# Reading a FlgN Binder One Edit at a Time

The target is the flagellar protein FlgN from Pseudomonadota, possibly a single domain of it.

Target sequence: MKRADAVLRLVRDMHSDAAAYRDLRTLLDAQFDAAVRHDAVAVRDIAGHIAESVERLDARRVLRVRLVTQLFGADARMDSMFDAMATDNGVRCRALWQELEEHVVECKRLNARNCALMSDQYEIMTRLLHGEDQTYAPA

Starting binder sequence: DEEEVQRQLRRQLREFRRKIREDDDDDDDDDDDDDDDKKKKDLEYLKDAIKMHIIIAELFKDAIEY

Backbone model:
């Protein structure tokens, strides 16, 4: 693949990732709301949509690593691509990359938030199912 | 080996999606001894979602590499 074609692919994929992360944040918020209202069907259905989105994001990450390595060497980073671009385009791409980093941080936080809530609910529900004789032995 | 860990995570994510599709085909009966069966199904749904979020947390560690 020529350098110009690979750079265009990387830029297009960064825009796709930005849109996908925005959608993922919406899904994570929707799942949190479903968990708060104890709608386990919705929680699981939304989890399927989240998994699909993450699979697509991971596939683009794998390709990105391969392209950057092929173009700029095994130790290369996205900065190598930005430095190789025309100044105006490099500045715009660097800003988009910084936006993606912020999205990842937020999605990590939302993912952990949802996991913590569901884990707490799971523990409570497990005790209710296994502690049906709790009315007899409080200690 | 990071490559083996990444392959296992991707496989687990695919298996999670397959399980969701299978449960959609088994979605049927809802009127019998519904209270205990619903609680058990809800518990299973929560467990599955938690497993998915743990897998995703591991994938996010490398989401913005380079």
């Amino acid at each position: 693949m020529k350098r110009a074609d690979a750079v265009l692919r990387l830029v297009r994929d960064m825009h796709s990732d930005a849109a996908a992360y925005r959608d993922l944040r919406t899904l994570l918020d929707a799942q949190f709301d479903a968990a708060v209202r104890h709608d386990a069907v919705a929680v699981r259905d939304i989890a399927g949509h989240i998994a699909e989105s993450v699979e697509r994001l991971d596939a683009r990450r794998v390709l990105r690593v391969r392209l950057v390595t092929q173009l700029f060497g095994a130790d290369a980073r996205m900065d190598s691509m930005f430095d190789a671009m025309a100044t105006d385009n490099g500045v715009r791409c660097r800003a988009l990359w910084q936006e993606l980093e912020e999205h990842v941080v937020e999605c990590k936080r939302l993912n952990a938030r949802n996991c913590a809530l569901m884990s707490d609910q799971y523990e409570i529900m497990t005790r209710l199912l296994h502690g049906e004789d709790q009315t007899y032995a409080p200690a | 080996d990071e490559e083996e860990v990444q392959r296992q995570l991707r496989r687990q994510l695919r298996e999670f999606r397959r399980k969701i599709r299978e449960d959609d085909d088994d979605d049927d009966d809802d009127d019998d001894d519904d209270d205990d069966d619903k609680k058990k199904k809800d518990l299973e749904y929560l467990k599955d979602a938690i497993k998915m979020h743990i897998i995703i947390a591991e994938l996010f560690k490398d989401a913005i590499e380079y």

None of what follows has been tested in the laboratory: the structures and the outcomes alike are model-based predictions.

## R10S and K40A

R10, on the binder's first helix, forms a salt bridge with the target's D58 and lies close to the like-charged R61. K40, on the second helix, makes only marginal contact with the target's L129. What is the binding verdict on changing them to serine and alanine?

Indifferent: predicted binding is about the same, and the starting design stays the incumbent. S10 now hydrogen-bonds to D58, while A40 has no steady contact. The new hydrogen bond may partly stand in for the lost charge pairing.

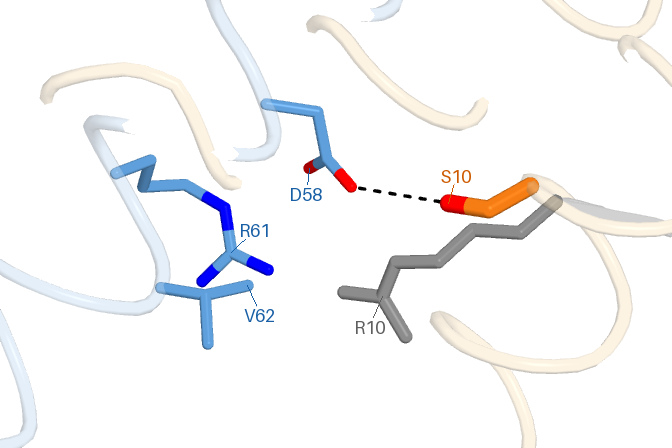
R10S beside the target's D58, R61 and V62, with the old side chain in gray, the new one in orange and the target's residues in blue. Dashes in these pictures mark polar contacts in a single prediction; the text goes by what most predictions agree on, which may be fewer bonds.

## K40E and I56K

This trial returns to R10 and K40 and edits K40 again, this time to glutamate. It also replaces I56, a second-helix residue resting against the target's V54, with lysine. Does the pair help or harm the binder's binding?

It harms it, by prediction, and the incumbent stays. E40 gains a hydrogen bond to the target's H130, and K56 touches A51 as well as V54, but R10 loses its salt bridge with D58. Putting a charge against nonpolar A51 and V54 is a plausible cost, though the two edits can't be separated.

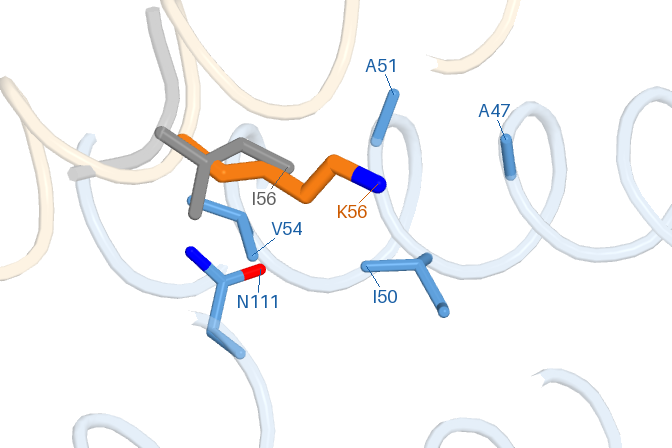
I56K near the target's A47, I50, A51, V54 and N111.

## F16Y and H53N

F16, on the first helix, rests against the target's A47 and A51. H53, on the second, hydrogen-bonds to the target's Q31 and N111 and also touches C115 and M118; its backbone makes a further hydrogen bond to N111. Does swapping in tyrosine and asparagine hurt the binder's binding?

No, it is predicted to help, and both edits carry forward into a new incumbent. N53 keeps all the hydrogen bonds and still meets C115 and M118, which suggests that a smaller polar side chain suits this spot. Y16 has no steady contact, so its part in the gain is unexplained. Elsewhere, Y45 gains a hydrogen bond to the target's R44.

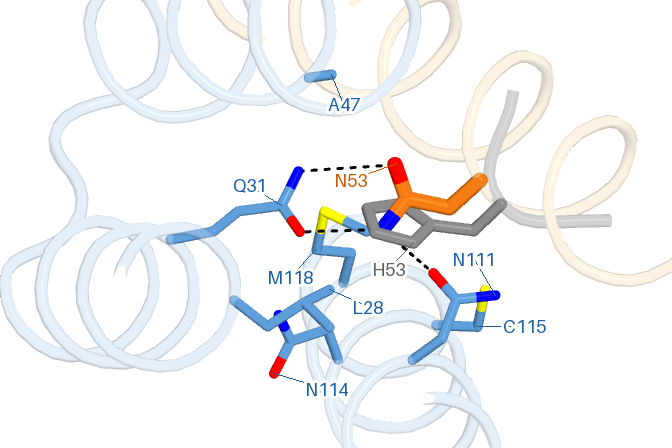
H53N among the target's L28, Q31, A47, N111, N114, C115 and M118.

## D23E, K40P, L46Y and I50V

In the incumbent, D23 forms a salt bridge with the target's R44, and K40 now rests against L129. L46 lies against M118, Q121 and Y122, and I50 against M118 and Y122. Do these four edits together affect how the binder binds the target?

They seem to: predicted binding weakens greatly, and the incumbent stays. E23 has only a slight contact with R44, P40 has none, and V50 loses Y122. Y46 actually gains contacts, including a hydrogen bond to Q121, so counting contacts alone would mislead here. The smaller valine may leave M118 and Y122 less well covered, but no single edit can be blamed.

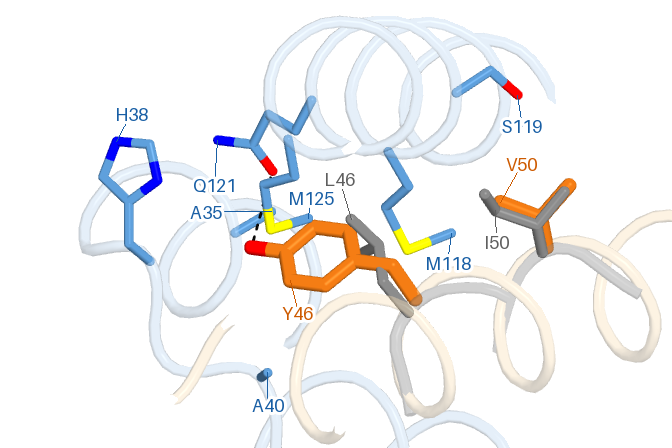
L46Y and I50V near the target's A35, H38, A40, M118, S119, Q121 and M125.

## Q6R and L13W

Q6 sits near the target's D58 and R61 with little contact. L13, also on the first helix, rests against A51. What is the verdict on arginine at 6 and tryptophan at 13?

Unfavorable: binding is predicted to be much weaker, and the incumbent stays. R6 does form a salt bridge with D58, but it also brings a like charge close to R61. W13 still touches only A51, so its extra bulk buys no added contact and may simply fit poorly.

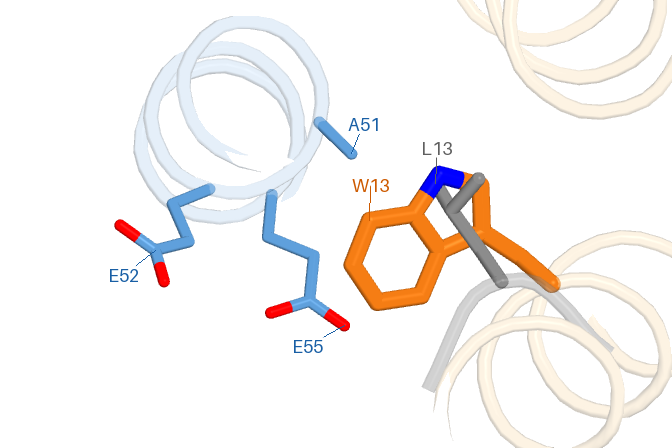
L13W beside the target's A51, E52 and E55.

## L13I, D23N, L46F and N53T

Four contact positions change at once: L13 against the target's A51, D23 in its salt bridge with R44, L46 against M118, Q121 and Y122, and N53 with its hydrogen bonds to Q31 and N111. Does this set help or harm?

It harms, and the predicted loss is large; the incumbent stays. I13 still meets A51, and F46 trades Y122 for A40 and M125. N23, being uncharged, cannot keep the salt bridge. T53 keeps only the backbone hydrogen bond to N111 and loses those of the side chain. Lost polar pairing is a likely contributor, shared among edits that can't be untangled.

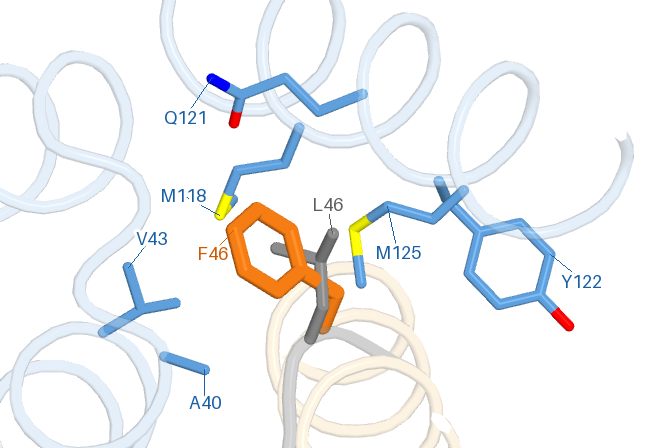
L46F near the target's A40, V43, M118, Q121, Y122 and M125.

## K47F and I64Y

K47 lies against the target's Y122. I64, in the loop at the binder's end, rests against W97, L100, E101 and V104. Does making both aromatic hurt the binder's binding?

No, predicted binding is essentially unchanged, so the incumbent stays. F47 still meets Y122. Y64 keeps W97, L100 and V104, loses E101, and gains hydrogen bonds to D17 and Y21. Tyrosine's mix of aromatic and polar character probably lets it replace isoleucine here without net gain.

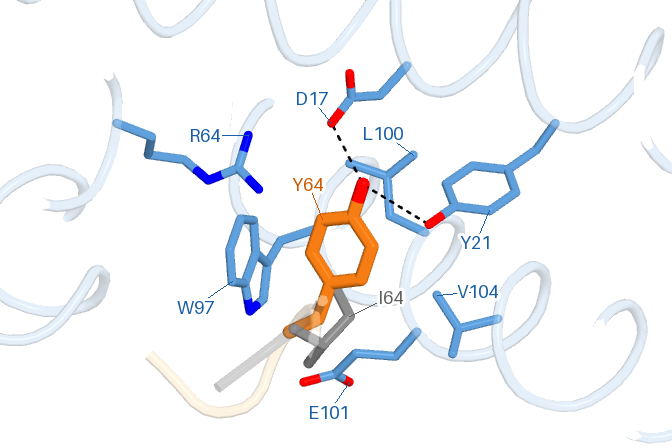
I64Y among the target's D17, Y21, R64, W97, L100, E101 and V104.

## D42S and M52F

D42 touches the target's A40, and M52 rests against A47; both are on the second helix. Do serine at 42 and phenylalanine at 52 affect how the binder binds?

They seem to: predicted binding drops sharply, and the incumbent stays. S42 makes only slight contact with A40 and M125, while F52 touches A51 as well as A47. Y45 loses its hydrogen bond to R44, but D24 gains a salt bridge there. These contacts don't explain so large a fall.

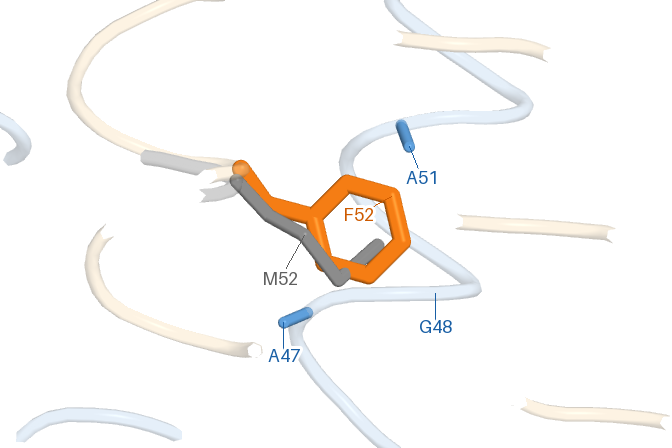
M52F beside the target's A47, G48 and A51.

## R17K and N53W

R17 forms a salt bridge with the target's E55 and rests against A51 and E52. N53 still holds Q31 and N111 by hydrogen bonds. What is the verdict on lysine and tryptophan in their places?

Unfavorable, with a large predicted loss; the incumbent stays. K17 keeps the salt bridge but not the contacts with A51 and E52. W53 hydrogen-bonds to N111, including its backbone, and reaches A112, yet loses Q31 and M118. Tryptophan's bulk is a plausible problem in a place that accepts asparagine, though R17K may contribute.

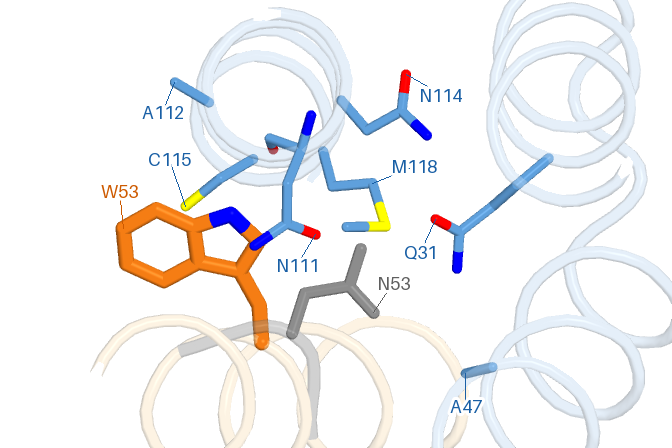
N53W near the target's Q31, A47, N111, A112, N114, C115 and M118.

## R10N, L43Y, Y45M and L46F

R10 pairs with the target's D58. L43 rests against Y122, M125 and T126. Y45 lies against A40, V41 and R44 and hydrogen-bonds to R44, while L46 covers M118, Q121 and Y122. Do these four edits help or harm?

They harm, by prediction, and the incumbent stays. N10 replaces the salt bridge with a hydrogen bond. Y43 gains L129 and a hydrogen bond to Y122, F46 again gives up Y122 for A40 and M125, and M45 keeps its neighbors but not the hydrogen bond. Weaker polar pairing at 10 and 45 may outweigh the gains at 43.

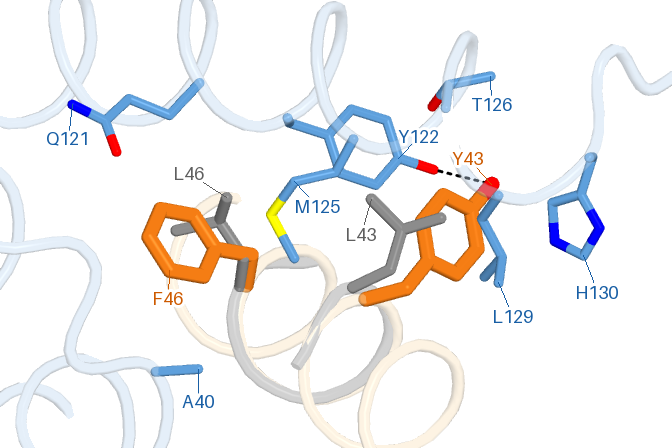
L43Y and L46F near the target's A40, Q121, Y122, M125, T126, L129 and H130.

## R17K, L43M, M52T and L59A

R17 again becomes lysine. L43 rests against the target's Y122, M125 and T126, M52 against A47, and L59 against V54. Does the set hurt the binder's binding?

Yes, it is predicted to weaken binding, so the incumbent stays. The binder shifts on the target, and R10 loses its salt bridge with D58. K17 has no steady contact, M43 adds L129, T52 keeps A47, and A59 scarcely reaches V54. Alanine's smaller size probably costs nonpolar contact at 59, but the shift blurs every individual effect.

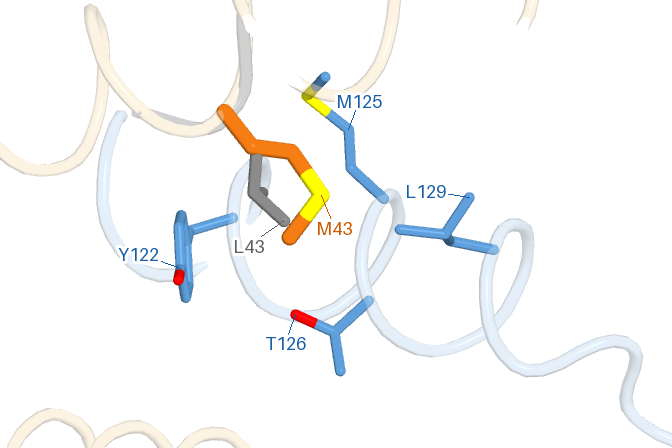
L43M beside the target's Y122, M125, T126 and L129.

## K40E, K47L, A57V and F60R

K40 rests against the target's L129, K47 against Y122, and A57 lies near N111 with little contact. F60 meets L24, V54, C107 and K108, with a backbone hydrogen bond to K108. Do these four edits affect how the binder binds?

They seem to: binding is predicted to weaken greatly, and the incumbent stays. E40 adds a hydrogen bond to H130, L47 keeps Y122, and V57 gains firmer contact with N111. R60, however, has no steady contact. A positive charge beside K108 and nonpolar neighbors is a likely liability, though not an isolated cause.

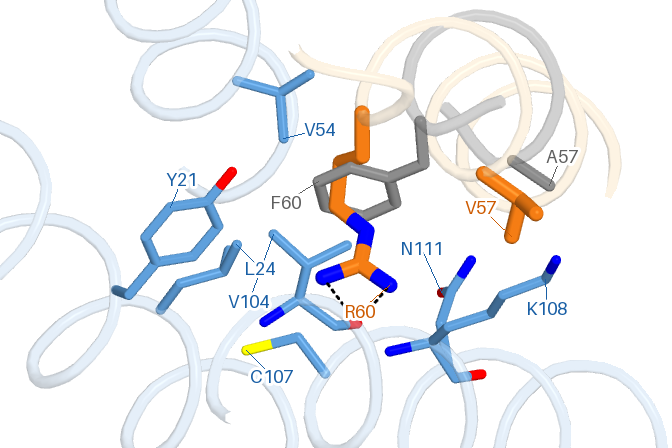
A57V and F60R near the target's Y21, L24, V54, V104, C107, K108 and N111.

## L46N and A49I

L46 covers the target's M118, Q121 and Y122, and A49 rests against V43 and R44. What is the verdict on asparagine and isoleucine here?

Unfavorable: predicted binding is far weaker, and the incumbent stays. The model doesn't settle on a dependable placement, so there are no new contacts to interpret. Polar asparagine is a doubtful replacement for leucine against M118 and Y122, while larger isoleucine may crowd its site; the pair leaves both possibilities open.

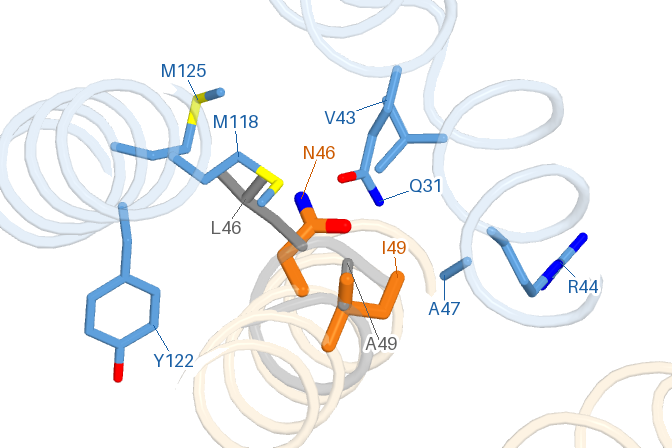
L46N and A49I near the target's Q31, V43, R44, A47, M118, Y122 and M125.

## R10K and A57G

R10 holds the target's D58 in a salt bridge, and A57 has only slight contact with N111. Do lysine and glycine help or harm?

They help, by prediction, and both carry forward into a new incumbent. K10 keeps the salt bridge, as its positive charge would suggest, and G57 still lies near N111. K39 gains a salt bridge with the target's E132, while Y45 loses its hydrogen bond to R44. The contacts don't show which edit brings the improvement.

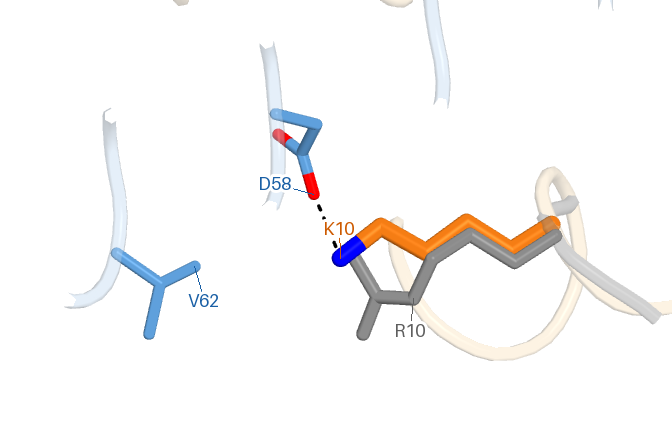
R10K beside the target's D58 and V62.

## Q6N, K10R, I64M and Y66A

Q6 lies near the target's D58 and R61, and K10 pairs with D58. I64 rests against W97, L100, E101 and V104, while Y66, the last residue, has slight contact with A76, R77 and M78. Does changing all four hurt the binder's binding?

No, it is predicted to improve, and all four edits carry forward. R10 restores the original arginine with its salt bridge, N6 remains marginal, and M64 keeps all of I64's contacts. A66 meets V65 and V68 and forms a backbone-to-backbone hydrogen bond with M78. E3 also gains a salt bridge with R61. The smaller alanine may let the chain's end sit closer, but the credit is shared.

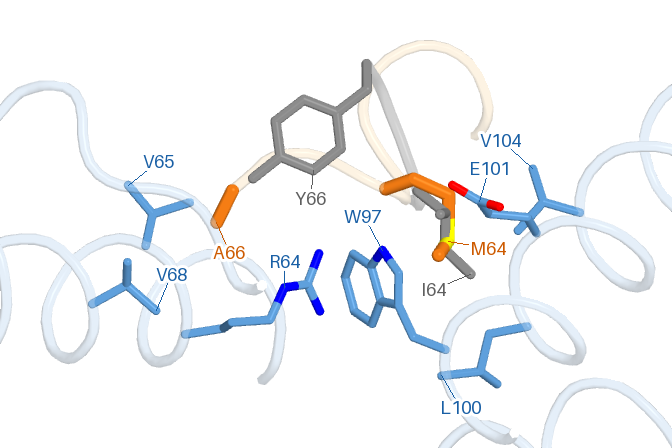
I64M and Y66A near the target's R64, V65, V68, W97, L100, E101 and V104, with the old binder laid onto the new pose.

## R10Y, D48E, N53Y and M64S

R10 pairs with the target's D58, and D48 with R44. N53 hydrogen-bonds to Q31 and N111, and M64 rests against W97, L100, E101 and V104. Do these four edits affect how the binder binds?

They seem to: predicted binding falls sharply, and the incumbent stays. Again no dependable placement emerges, so new contacts can't be read. Tyrosine at 10 gives up the positive charge facing D58, which is one plausible cost among several.

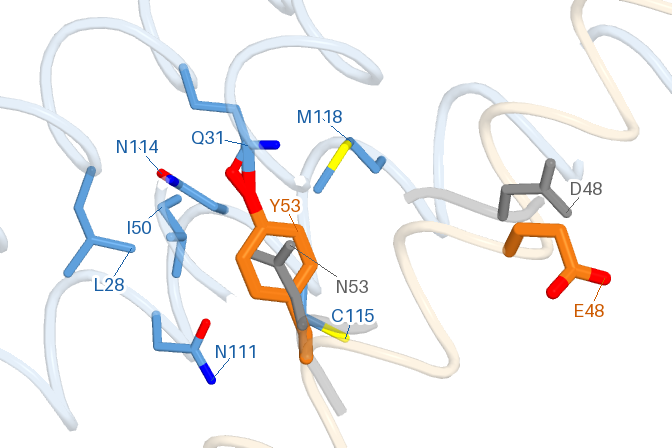
D48E and N53Y near the target's L28, Q31, I50, N111, N114, C115 and M118.

## The design that remains

The overall best is the incumbent set by Q6N, K10R, I64M and Y66A. Relative to the start, it carries Q6N, F16Y, H53N, A57G, I64M and Y66A, and its binding is predicted to be far stronger.

Final binder sequence: DEEEVNRQLRRQLREYRRKIREDDDDDDDDDDDDDDDKKKKDLEYLKDAIKMNIIIGELFKDAMEA

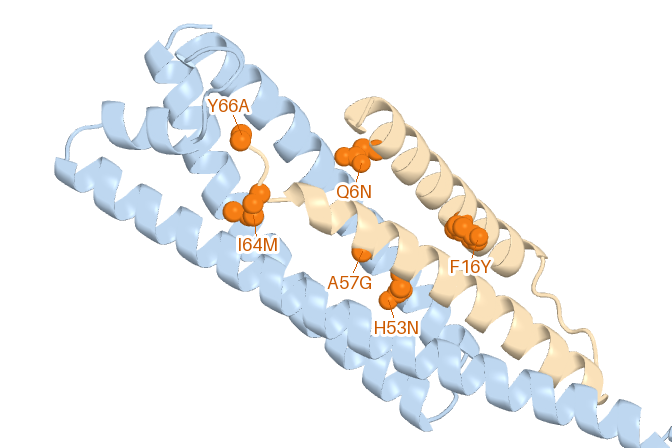
The whole final complex, with the target in pale blue, the binder in pale orange, and side chains that differ from the start as orange spheres.

## What this target wants from a binder

The predictions favor a nonpolar second helix with polar contacts at chosen points. Leucine at 46 covers the target's M118, Q121 and Y122; tyrosine, phenylalanine and asparagine there all appear in weakened sets. Phenylalanine at 60 suits L24, V54, C107 and K108, and a nonpolar residue is the safer choice at 56. Asparagine at 53 matches Q31 and N111, while threonine, tryptophan and tyrosine all come with losses.

Charge should oppose charge. Arginine or lysine at 10 suits D58, although serine is tolerated in one pairing. Aspartate at 23 and 48 suits R44, and arginine at 17 looks safer than lysine beside E52 and E55.

The end of the chain is more forgiving: isoleucine, methionine and tyrosine all serve at 64, and small alanine at 66 accompanies a gain. Best avoided are extra bulk at 13 or 53, lost charge at 23, and a positive charge at 60. Most of these edits were tried in company, so these are leanings rather than rules.